Changing a nanobody's contacts with acetoacetyl-CoA reductase

The target is acetoacetyl-CoA reductase from Pseudomonadota, an enzyme that reduces acetoacetyl-CoA to 3-hydroxybutyryl-CoA; the chain used here may be only one domain of it.

Target sequence: MSKNALVTGAKGGIGSSITKGLVDAGYRVIATYYPSGEAKAKEWFKENNYSEDQVRLFPLDVTDAAYCQEALATLLQEEGNIDVLVNNAGITRDTTFKRMTKDQWDEVITTNLNSLFNVTQPLFAAMCERGNARIINISSVNGLKGQFGQANYSAAKAGMIGFTKAWQQKVRVLA

The site combines helix residues (I14, S17, I18, K20, G21, L22, D24, A25), strand residues (K3, V84, R134, I136) and loop residues (Y27, I138, R172, L174). It offers greasy patches around I18, I136 and L174, positive charges at K3, R134 and R172, and a negative one at D24. The binder is a nanobody, which reaches its target mainly through three loops, CDR1, CDR2 and CDR3. Residues are numbered sequentially along each chain, not by an antibody scheme.

Starting binder: EVQLVESGGGLVQAGGSLRLSCVASGITRGRFMQAWYRQPPGNERDWVATIFTDSTDYADSVKGRFTVSRDNAKNTLYLQMNSLEPEDTATYYCWDFENQIWGQGTLVTVSS

Modelled complex:
């Protein structure tokens, strides 16, 4: 019985580190990438000398709820279980609140906050039934100190914390 | 700046025990995934053990003899090494996956 982990946005710095660590610890890692990034994801796979038994590249647009629902349902059928979910995908669009456009707001909320629902909800029932499943929600900002110009990111982070607390009794969740 | 400092290495006779410590300072992110690696003289760095949330995993060569743990209040990762063998001789490094940083290492020498 394999130990399976899903890491969203796996190619990036922290995502790559976590993927390697999970592979070292005997997990099969489903490493997601934005669908338009397939060529770079394949290059990353080769550069890290992964085998297909260790890492499965999986296209996933975390901002598209219907896409996530269908893709993750199929993934569960094919892999059987997800023991660890790492919600790592995220972006920043820093600007002063006075100058912040609606697009800059929406992009951050959609990618950093709405993606938690889009990715976690389709997997949640199966992960709860496992009893030992883990959900880790990664903050993409290292050393955040109330950064000026990050009203959108701060709102998403607060929502992530609230989301994490709502499910602490069912799975272990870290933010 | 994040730093990891290993300590507790030394010379020990086969069959003995050592407890390594890795103290983290300057931490700016959560610390859910950390590991011990070792580099035997003249060889590549090998994975030893990982602690991931409250789960632990071990290389086959150390299962049953080594235990990884951590004390979050002290920002310290531990490796308890029991029933040491000469083949365990190596420089031991801690690694923090979120902060992407190595410690400087602590040498363990196991004499026969």
């Amino acid at each position: 019985m394999s130990k399976n982990a899903l890491v969203t946005g796996a190619k990036g710095g922290i995502g790559s580190s976590i993927t390697k660590g999970l592979v070292d610890a005997g997990y099969r890692v489903i490493a997601t990438y934005y669908p338009s990034g397939e060529a770079k994801a394949k290059e990353w796979f080769k550069e890290n000398n992964y085998s297909e038994d260790q890492v499965r590249l999986f296209p996933l647009d975390v901002t598209d709820a219907a896409y996530c629902q269908e893709a993750l349902a199929t993934l569960l059928q094919e892999e059987g279980n997800i023991d660890v979910l790492v919600n790592n995908a995220g972006i920043t669009r820093d600007t002063t609140f006075k100058r912040m456009t609606k697009d800059q707001w929406d992009e951050v909320i959609t990618t950093n906050l709405n993606s938690l629902f889009n990715v976690t909800q389709p997997l949640f029932a199966a992960m709860c039934e496992r009893g030992n499943a883990r959900i880790i929600n990664i903050s993409s900002v290292n050393g955040l100190k109330g950064q000026f110009g990050q009203a959108n990111y701060s709102a998403a982070k607060a929502g992530m914390i609230g989301f994490t607390k709502a499910w602490q009794q069912k799975v272990r969740v870290l933010a | 700046e994040v730093q990891l400092v290993e300590s507790g290495g030394g010379l020990v006779q086969a069959g003995g025990s050592l407890r390594l410590s890795c103290v983290a300072s300057g931490i700016t992110r959560g610390r859910f995934m950390q590991a011990w690696y070792r580099q035997p003289p003249g060889n590549e760095r090998d994975w030893v053990a990982t602690i991931f949330t409250d789960s632990t995993d071990y290389a086959d060569s150390v299962k049953g003899r080594f235990t990884v743990s951590r004390d979050n209040a002290k920002n310290t990762l531990y490796l308890q090494m029991n029933s040491l063998e000469p083949e365990d001789t190596a420089t031991y490094y801690c690694w923090d996956f979120e902060n992407q940083i190595w410690g400087q290492g602590t040498l363990v020498t196991v004499s026969s």

In the starting model, F32 and M33 of CDR1 lay against greasy target residues, F32 on I18, I136, I138 and L174, and M33 on G21 and L22. In CDR2, F52 covered V84 and I136, T53 hydrogen-bonded to R134, and D54 and D57 formed salt bridges with R172 and K3. In CDR3, the backbone of F97 hydrogen-bonded to S17, while the side chain of Q100 hydrogen-bonded to the backbone of G13 and I14. The framework residues Y37 and W47 sat near D24. The structures and the direction of every binding change were computed, and no measurement has confirmed them. A candidate became the best design so far only if it was superior by the score; otherwise its changes were dropped.

The first candidate carried R29->I in CDR1 + D57->T in CDR2. Predicted binding was reduced. R29 had only grazed the target's S139, but D57 had paired with K3 and touched A25. Neither new side chain could be placed reliably. Threonine has no charge to offer K3, which may have contributed, though the two changes were not separated.

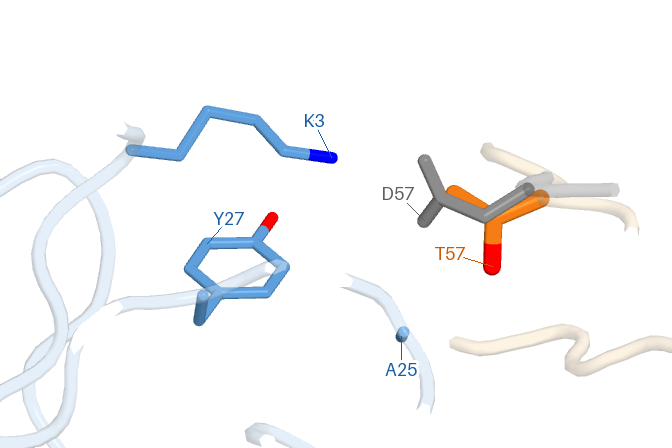
D57->T in close-up, with the old side chain in gray, the new one in orange and target residues K3, A25 and Y27 in blue. Here and below, any dashes link polar atoms that lie close in one sampled model; the text counts only contacts that most of the models share.

Next came S55->L in CDR2 + F97->A + Q100->N in CDR3. This candidate was far superior by the score and became the best design so far. L55 gained light contact with Y27, V84 and R134, where S55 had none that lasted. A97 kept the backbone hydrogen bond to S17 but left G21, and W95 now covered both. N100 gave up Q100's hydrogen bonds and only brushed S17. The smaller alanine may have made room for W95, but the binder also shifted, and no single change can take the credit.

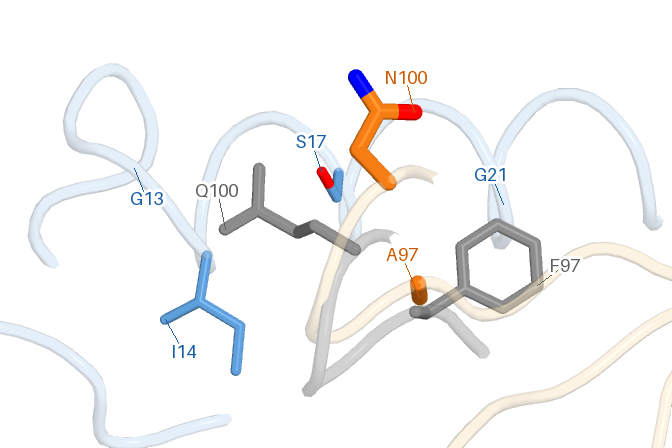
F97->A and Q100->N beside target residues G13, I14, S17 and G21.

The following candidate combined F52->L in CDR2 + E98->L in CDR3. The pair was predicted to destabilize the complex strongly. F52 had rested on L22 and I136, and E98 on I14; L52 moved to I18 and L98 to Y27. The whole binder took up a different pose, so the loss cannot be pinned on either leucine.

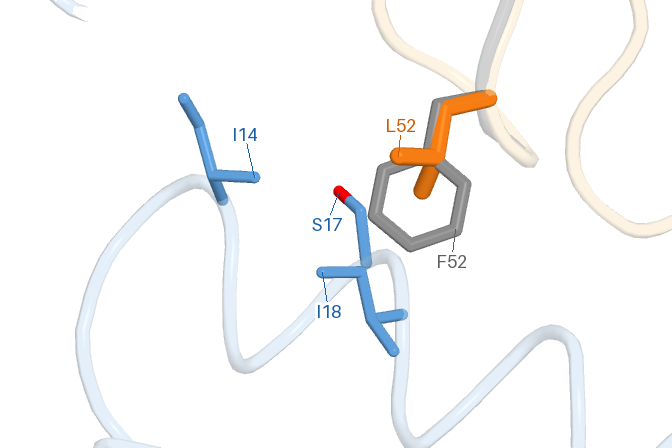
F52->L near target residues I14, S17 and I18, with the old binder laid onto the new pose.

Three CDR2 changes were then made together: F52->G + L55->F + D57->S. Predicted binding was greatly reduced. Glycine removed the aromatic ring that had covered L22 and I136, and serine removed the charge facing K3. Those losses probably mattered, but none of the new residues was placed reliably, and the share of each is unknown.

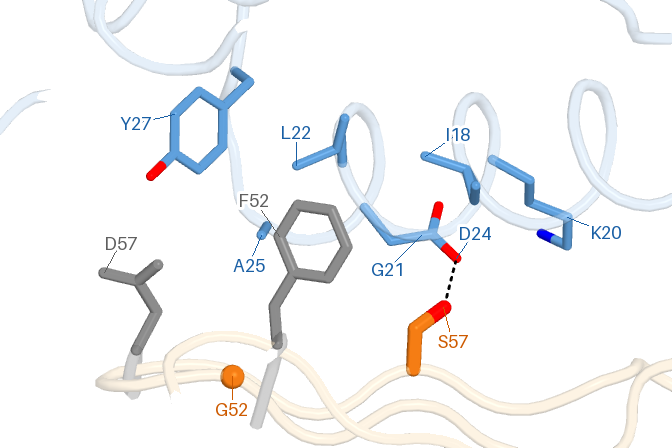
F52->G and D57->S among target residues I18, K20, G21, L22, D24, A25 and Y27.

F52->Y + D54->L also fell in CDR2. The candidate was far inferior by the score. Y52 still met L22 but lost I136. D54 had formed salt bridges with both R134 and R172 in the best design so far, whereas L54 turned to L174. Giving up a negative charge between two arginines is a likely cause, although the tyrosine may have contributed.

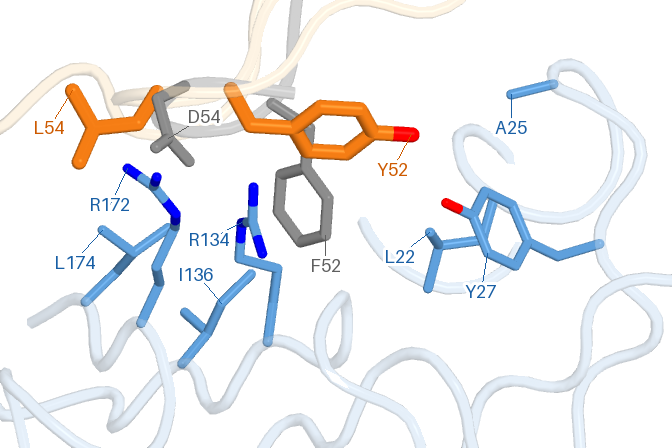
F52->Y and D54->L near target residues L22, A25, Y27, R134, I136, R172 and L174.

In CDR1, F32->G + M33->S were tried together. They were predicted to destabilize the complex strongly. F32 had covered I14, I18, I138 and L174, and M33 had covered I18, G21 and L22. Both replacements are much smaller and neither was placed with confidence, so lost greasy contact is a reasonable inference for the pair, not for either one.

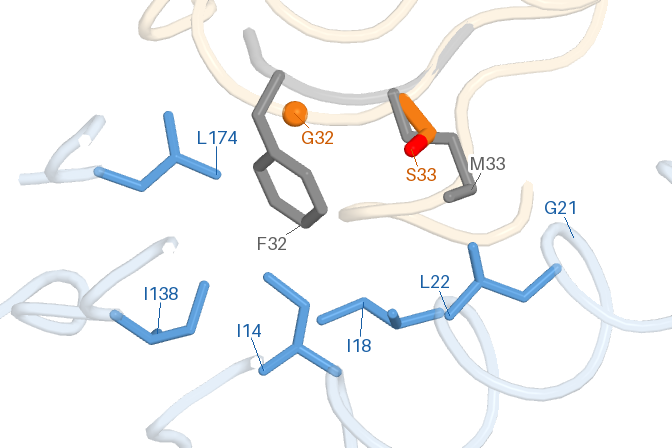
F32->G and M33->S near target residues I14, I18, G21, L22, I138 and L174, with the variant laid onto the earlier design's pose.

Another candidate paired F32->G with R29->K + E98->Q. Predicted binding was essentially unchanged, and the best design so far was kept. K29, like R29, made no lasting contact, and Q98 stayed against I14 as E98 had. G32 lost all of F32's greasy contacts, yet the score barely moved. The contacts do not explain this, but it shows that losing the F32 ring is not always costly in the model.

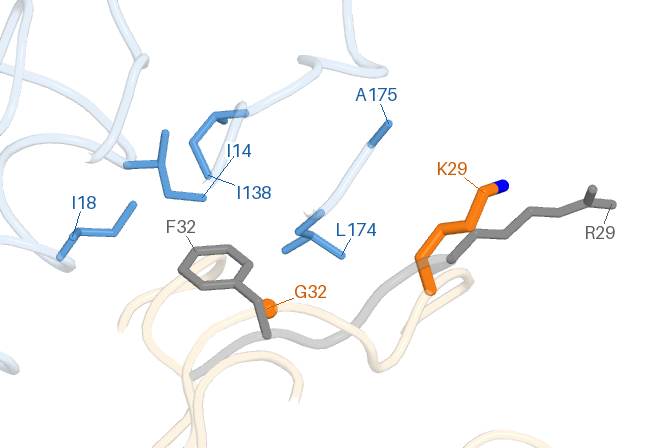
F32->G and R29->K near target residues I14, I18, I138, L174 and A175.

T53->I + L55->I placed two branched greasy residues in CDR2. The candidate was far inferior by the score. T53 had met I136, but I53 met G21; L55 had grazed Y27, V84 and R134, but I55 rested on I18. The pose was different, so the side chains alone do not account for the loss.

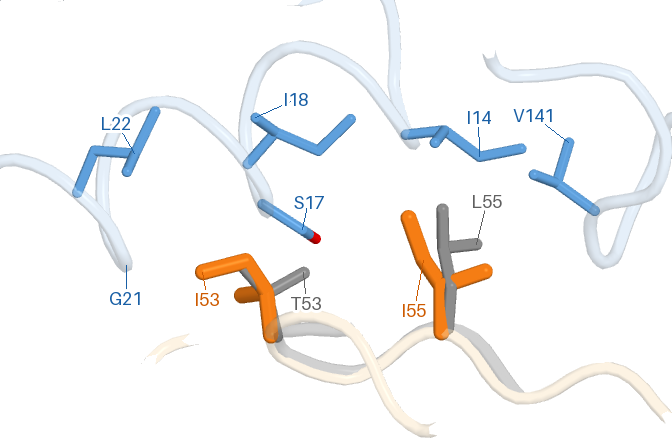
T53->I and L55->I near target residues I14, S17, I18, G21, L22 and V141, with the old binder laid onto the new pose.

L55->S in CDR2 was next combined with A97->L + N99->E in CDR3. Predicted binding dropped sharply. A97 had touched S17 and held it through a backbone hydrogen bond, while N99 had no lasting contact. None of the new residues could be placed reliably. The bulk of leucine at 97 may have disturbed the fit, but this trial cannot isolate it.

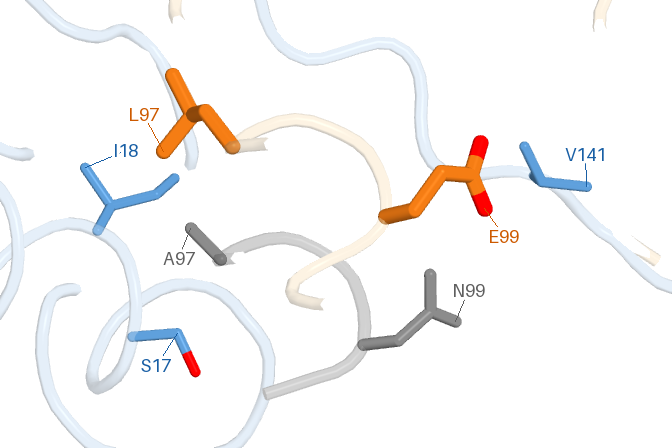
A97->L and N99->E near target residues S17, I18 and V141.

M33->Y in CDR1 + A97->S in CDR3 followed. The complex was predicted to be strongly destabilized. Y33 left I18, G21 and L22 for R134 and I136, and the backbone hydrogen bond at 97 moved from S17 to R134. The binder had settled in another pose, and the contacts do not show which change moved it.

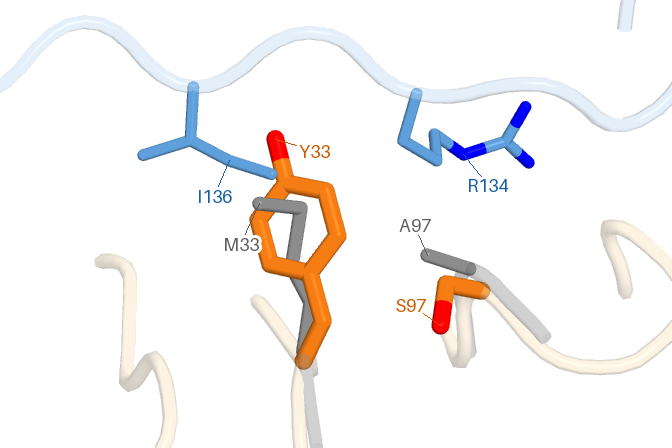
M33->Y and A97->S near target residues R134 and I136, with the old binder laid onto the new pose.

F52->L + E98->L returned, this time with A97->V added. The candidate was inferior by the score, though less severely than the pair without A97->V. L52 again met I18 and L98 met Y27, while the backbone at 97 bonded to R134 instead of S17. With the pose changed once more, the contacts give no clear reason for the smaller loss.

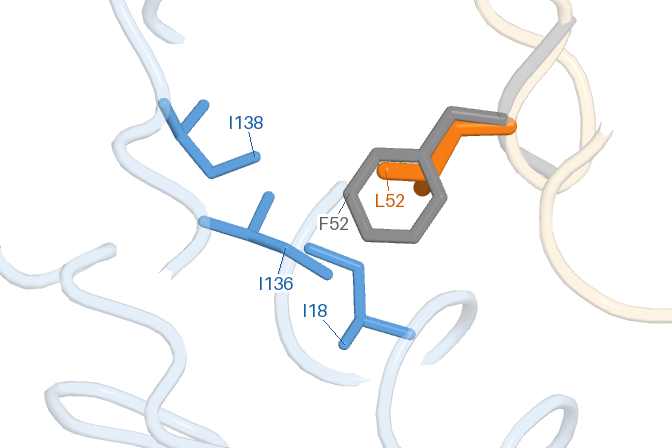
F52->L near target residues I18, I136 and I138, with the old binder laid onto the new pose.

A further candidate joined R31->Y + F32->L in CDR1 to D54->N in CDR2. Predicted binding was greatly reduced. R31 had only brushed L174, F32 had covered four greasy residues, and D54 had bridged R134 and R172. Asparagine is close to aspartate in size but uncharged, so the lost charge may have hurt. All three new side chains were poorly placed, which leaves the cause open.

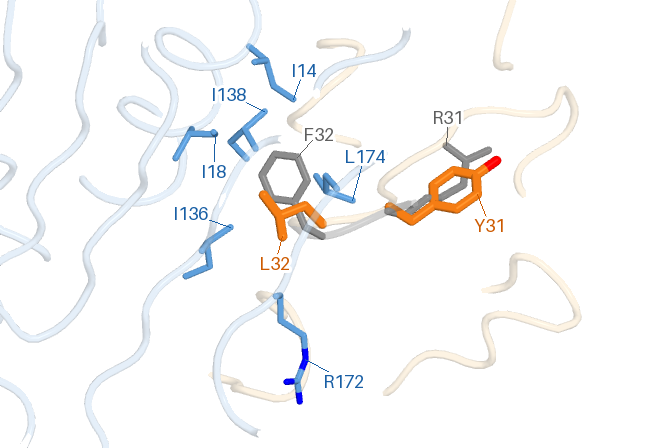
F32->L and R31->Y near target residues I14, I18, I136, I138, R172 and L174, with the variant laid onto the earlier design's pose.

G30->T in CDR1 + N100->Q in CDR3 put a side chain on a glycine and lengthened an amide. The result was far inferior by the score. T30 lightly touched D24 and A25, and Q100 moved from S17 to R134. The binder shifted, F32 lost I138, and D54 lost both salt bridges. Those broken charge pairs are a plausible reason for the drop, whichever change caused them.

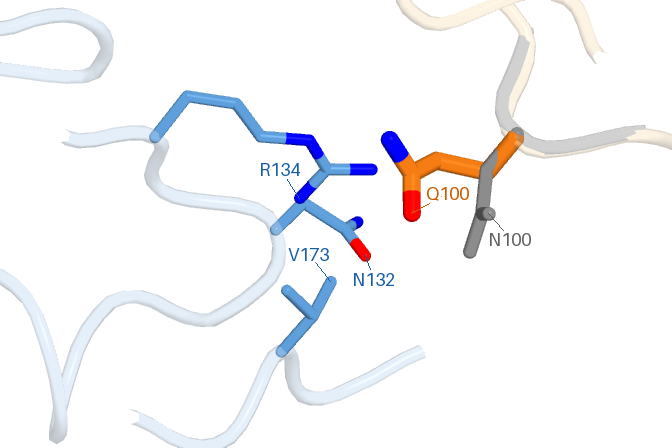
N100->Q near target residues N132, R134 and V173, with the old binder laid onto the new pose.

D54->Q + L55->S in CDR2 were joined by W95->N in CDR3. The candidate was predicted to destabilize the complex strongly. It gave up D54's charge, L55's light contacts and the large ring of W95 over S17 and G21. None of the replacements was placed reliably, so their separate effects remain unknown.

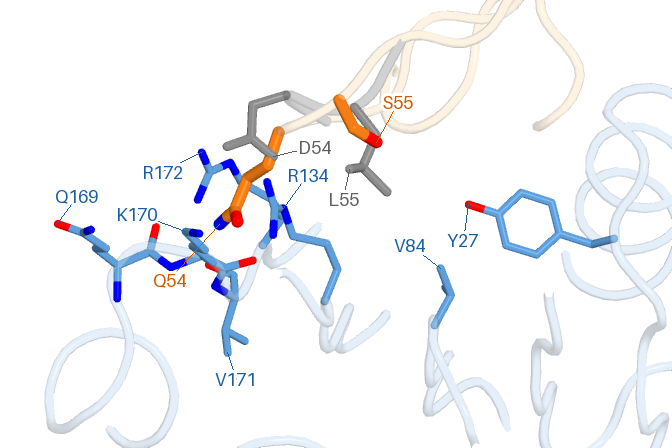
D54->Q and L55->S near target residues Y27, V84, R134, Q169, K170, V171 and R172, with the variant laid onto the earlier design's pose.

D54->S + A97->S gave the next candidate. Predicted binding fell heavily. S54 hydrogen-bonded to S17 in place of D54's salt bridges with R134 and R172, and the backbone hydrogen bond at 97 passed from S17 to R134. Serine cannot replace the lost charge, a probable factor, but the pose had also changed.

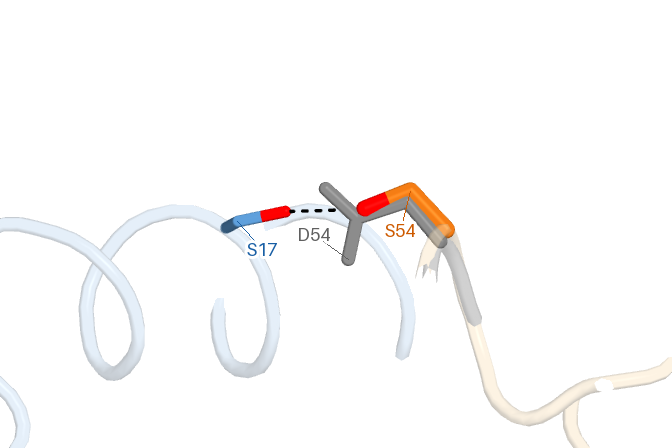
D54->S near target residue S17, with the old binder laid onto the new pose.

F52->L + T53->V changed neighboring CDR2 residues. Predicted binding was improved, and this became the best design so far. L52 met V84 and I136 where F52 had met L22 and I136, and V53 stayed on I136. F32 gained I136 and N100 settled on S17, while A97 lost its touch on S17 and E98 its firm contact with I14. Two greasy side chains suit the greasy surface at V84 and I136, a likely reason for the gain, though the changes were not tested apart.

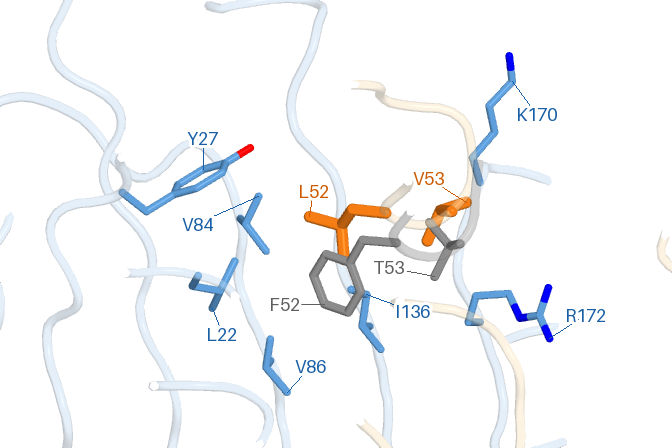
F52->L and T53->V near target residues L22, Y27, V84, V86, I136, K170 and R172.

R31->N in CDR1 + E98->L in CDR3 were then added to that design. The score was about the same, so neither was kept. R31 had no lasting contact and N31 only grazed L174, while L98 rested on I14, which E98 had barely reached. Small contacts also appeared from R29 to A175 and from T50 to A25, without a clear gain.

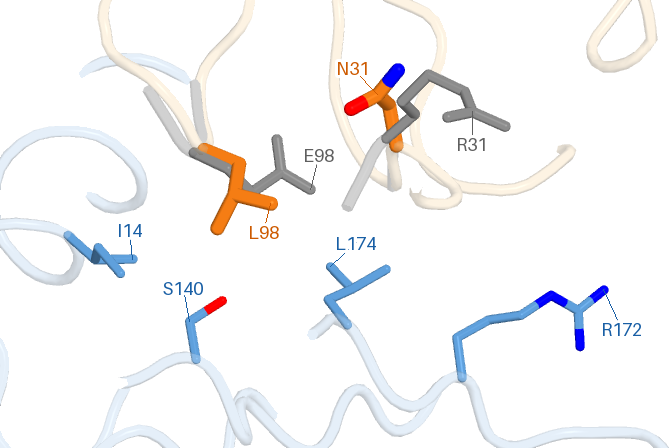
E98->L and R31->N near target residues I14, S140, R172 and L174.

The same two changes were combined with D57->Y in CDR2. This candidate was far inferior by the score. D57's salt bridge with K3 was gone, Y57 only skimmed I14, and L98 lay on L22 and Y27 in a different pose. Since R31->N + E98->L had made little difference without it, the loss points to D57->Y, probably because tyrosine lacks the negative charge that faced K3.

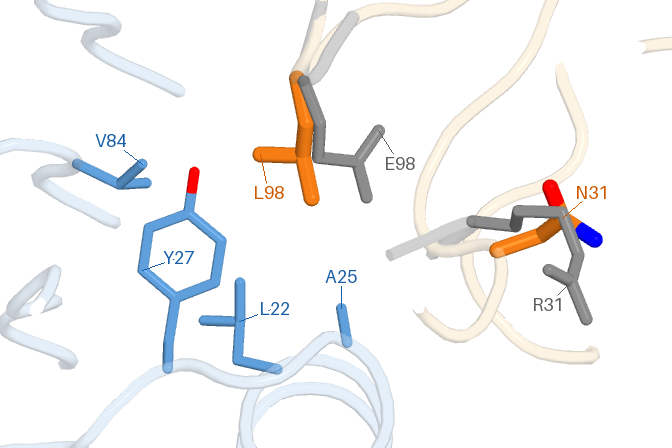
E98->L and R31->N near target residues L22, A25, Y27 and V84, with the old binder laid onto the new pose.

The overall best was therefore the design carrying S55->L, F97->A, Q100->N, F52->L and T53->V, which was predicted to bind far better than the starting binder.

Final binder: EVQLVESGGGLVQAGGSLRLSCVASGITRGRFMQAWYRQPPGNERDWVATILVDLTDYADSVKGRFTVSRDNAKNTLYLQMNSLEPEDTATYYCWDAENNIWGQGTLVTVSS

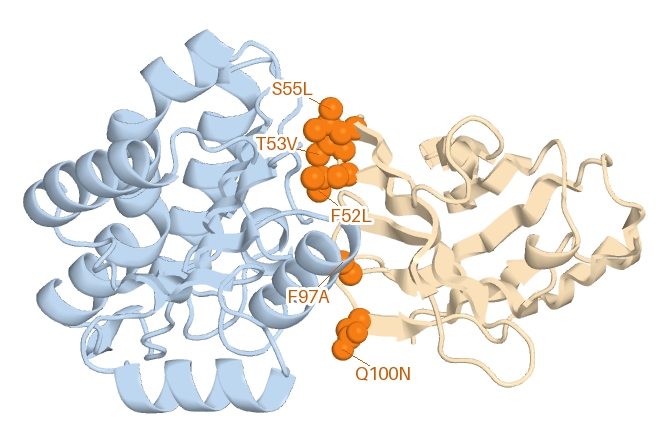
The whole final complex, with the target in pale blue, the binder in pale orange and the side chains that differ from the start as orange spheres.

For this target, the predictions favor a binder that matches charge with charge and covers the greasy surface without crowding it. Position 57 has the clearest case: aspartate faces K3, and threonine, serine and tyrosine all appeared in losing candidates, with tyrosine nearly isolated as the cause. Position 54 also favors aspartate, which pairs with R134 in the final model; leucine, asparagine, glutamine and serine all accompanied large losses, though never alone.

Positions 52 and 53 favor compact greasy side chains over V84 and I136. Leucine and valine worked there together, but leucine at 52 failed in other company, so the combination matters. Leucine at 55, which lies against R134 in the final model, is the best supported choice there; phenylalanine, isoleucine and serine appeared only in losing sets. In CDR1, methionine at 33 is worth keeping against I18, G21 and L22. F32 makes broad greasy contacts, but one candidate lost them at little predicted cost, so it is less certain.

In CDR3, the predictions favor small alanine at 97, asparagine at 100 and the broad ring of W95 near S17 and G21, although none was tested alone. Positions 31 and 98 look more tolerant. The main things to avoid are removing the aspartates and making changes that tip the binder into another pose.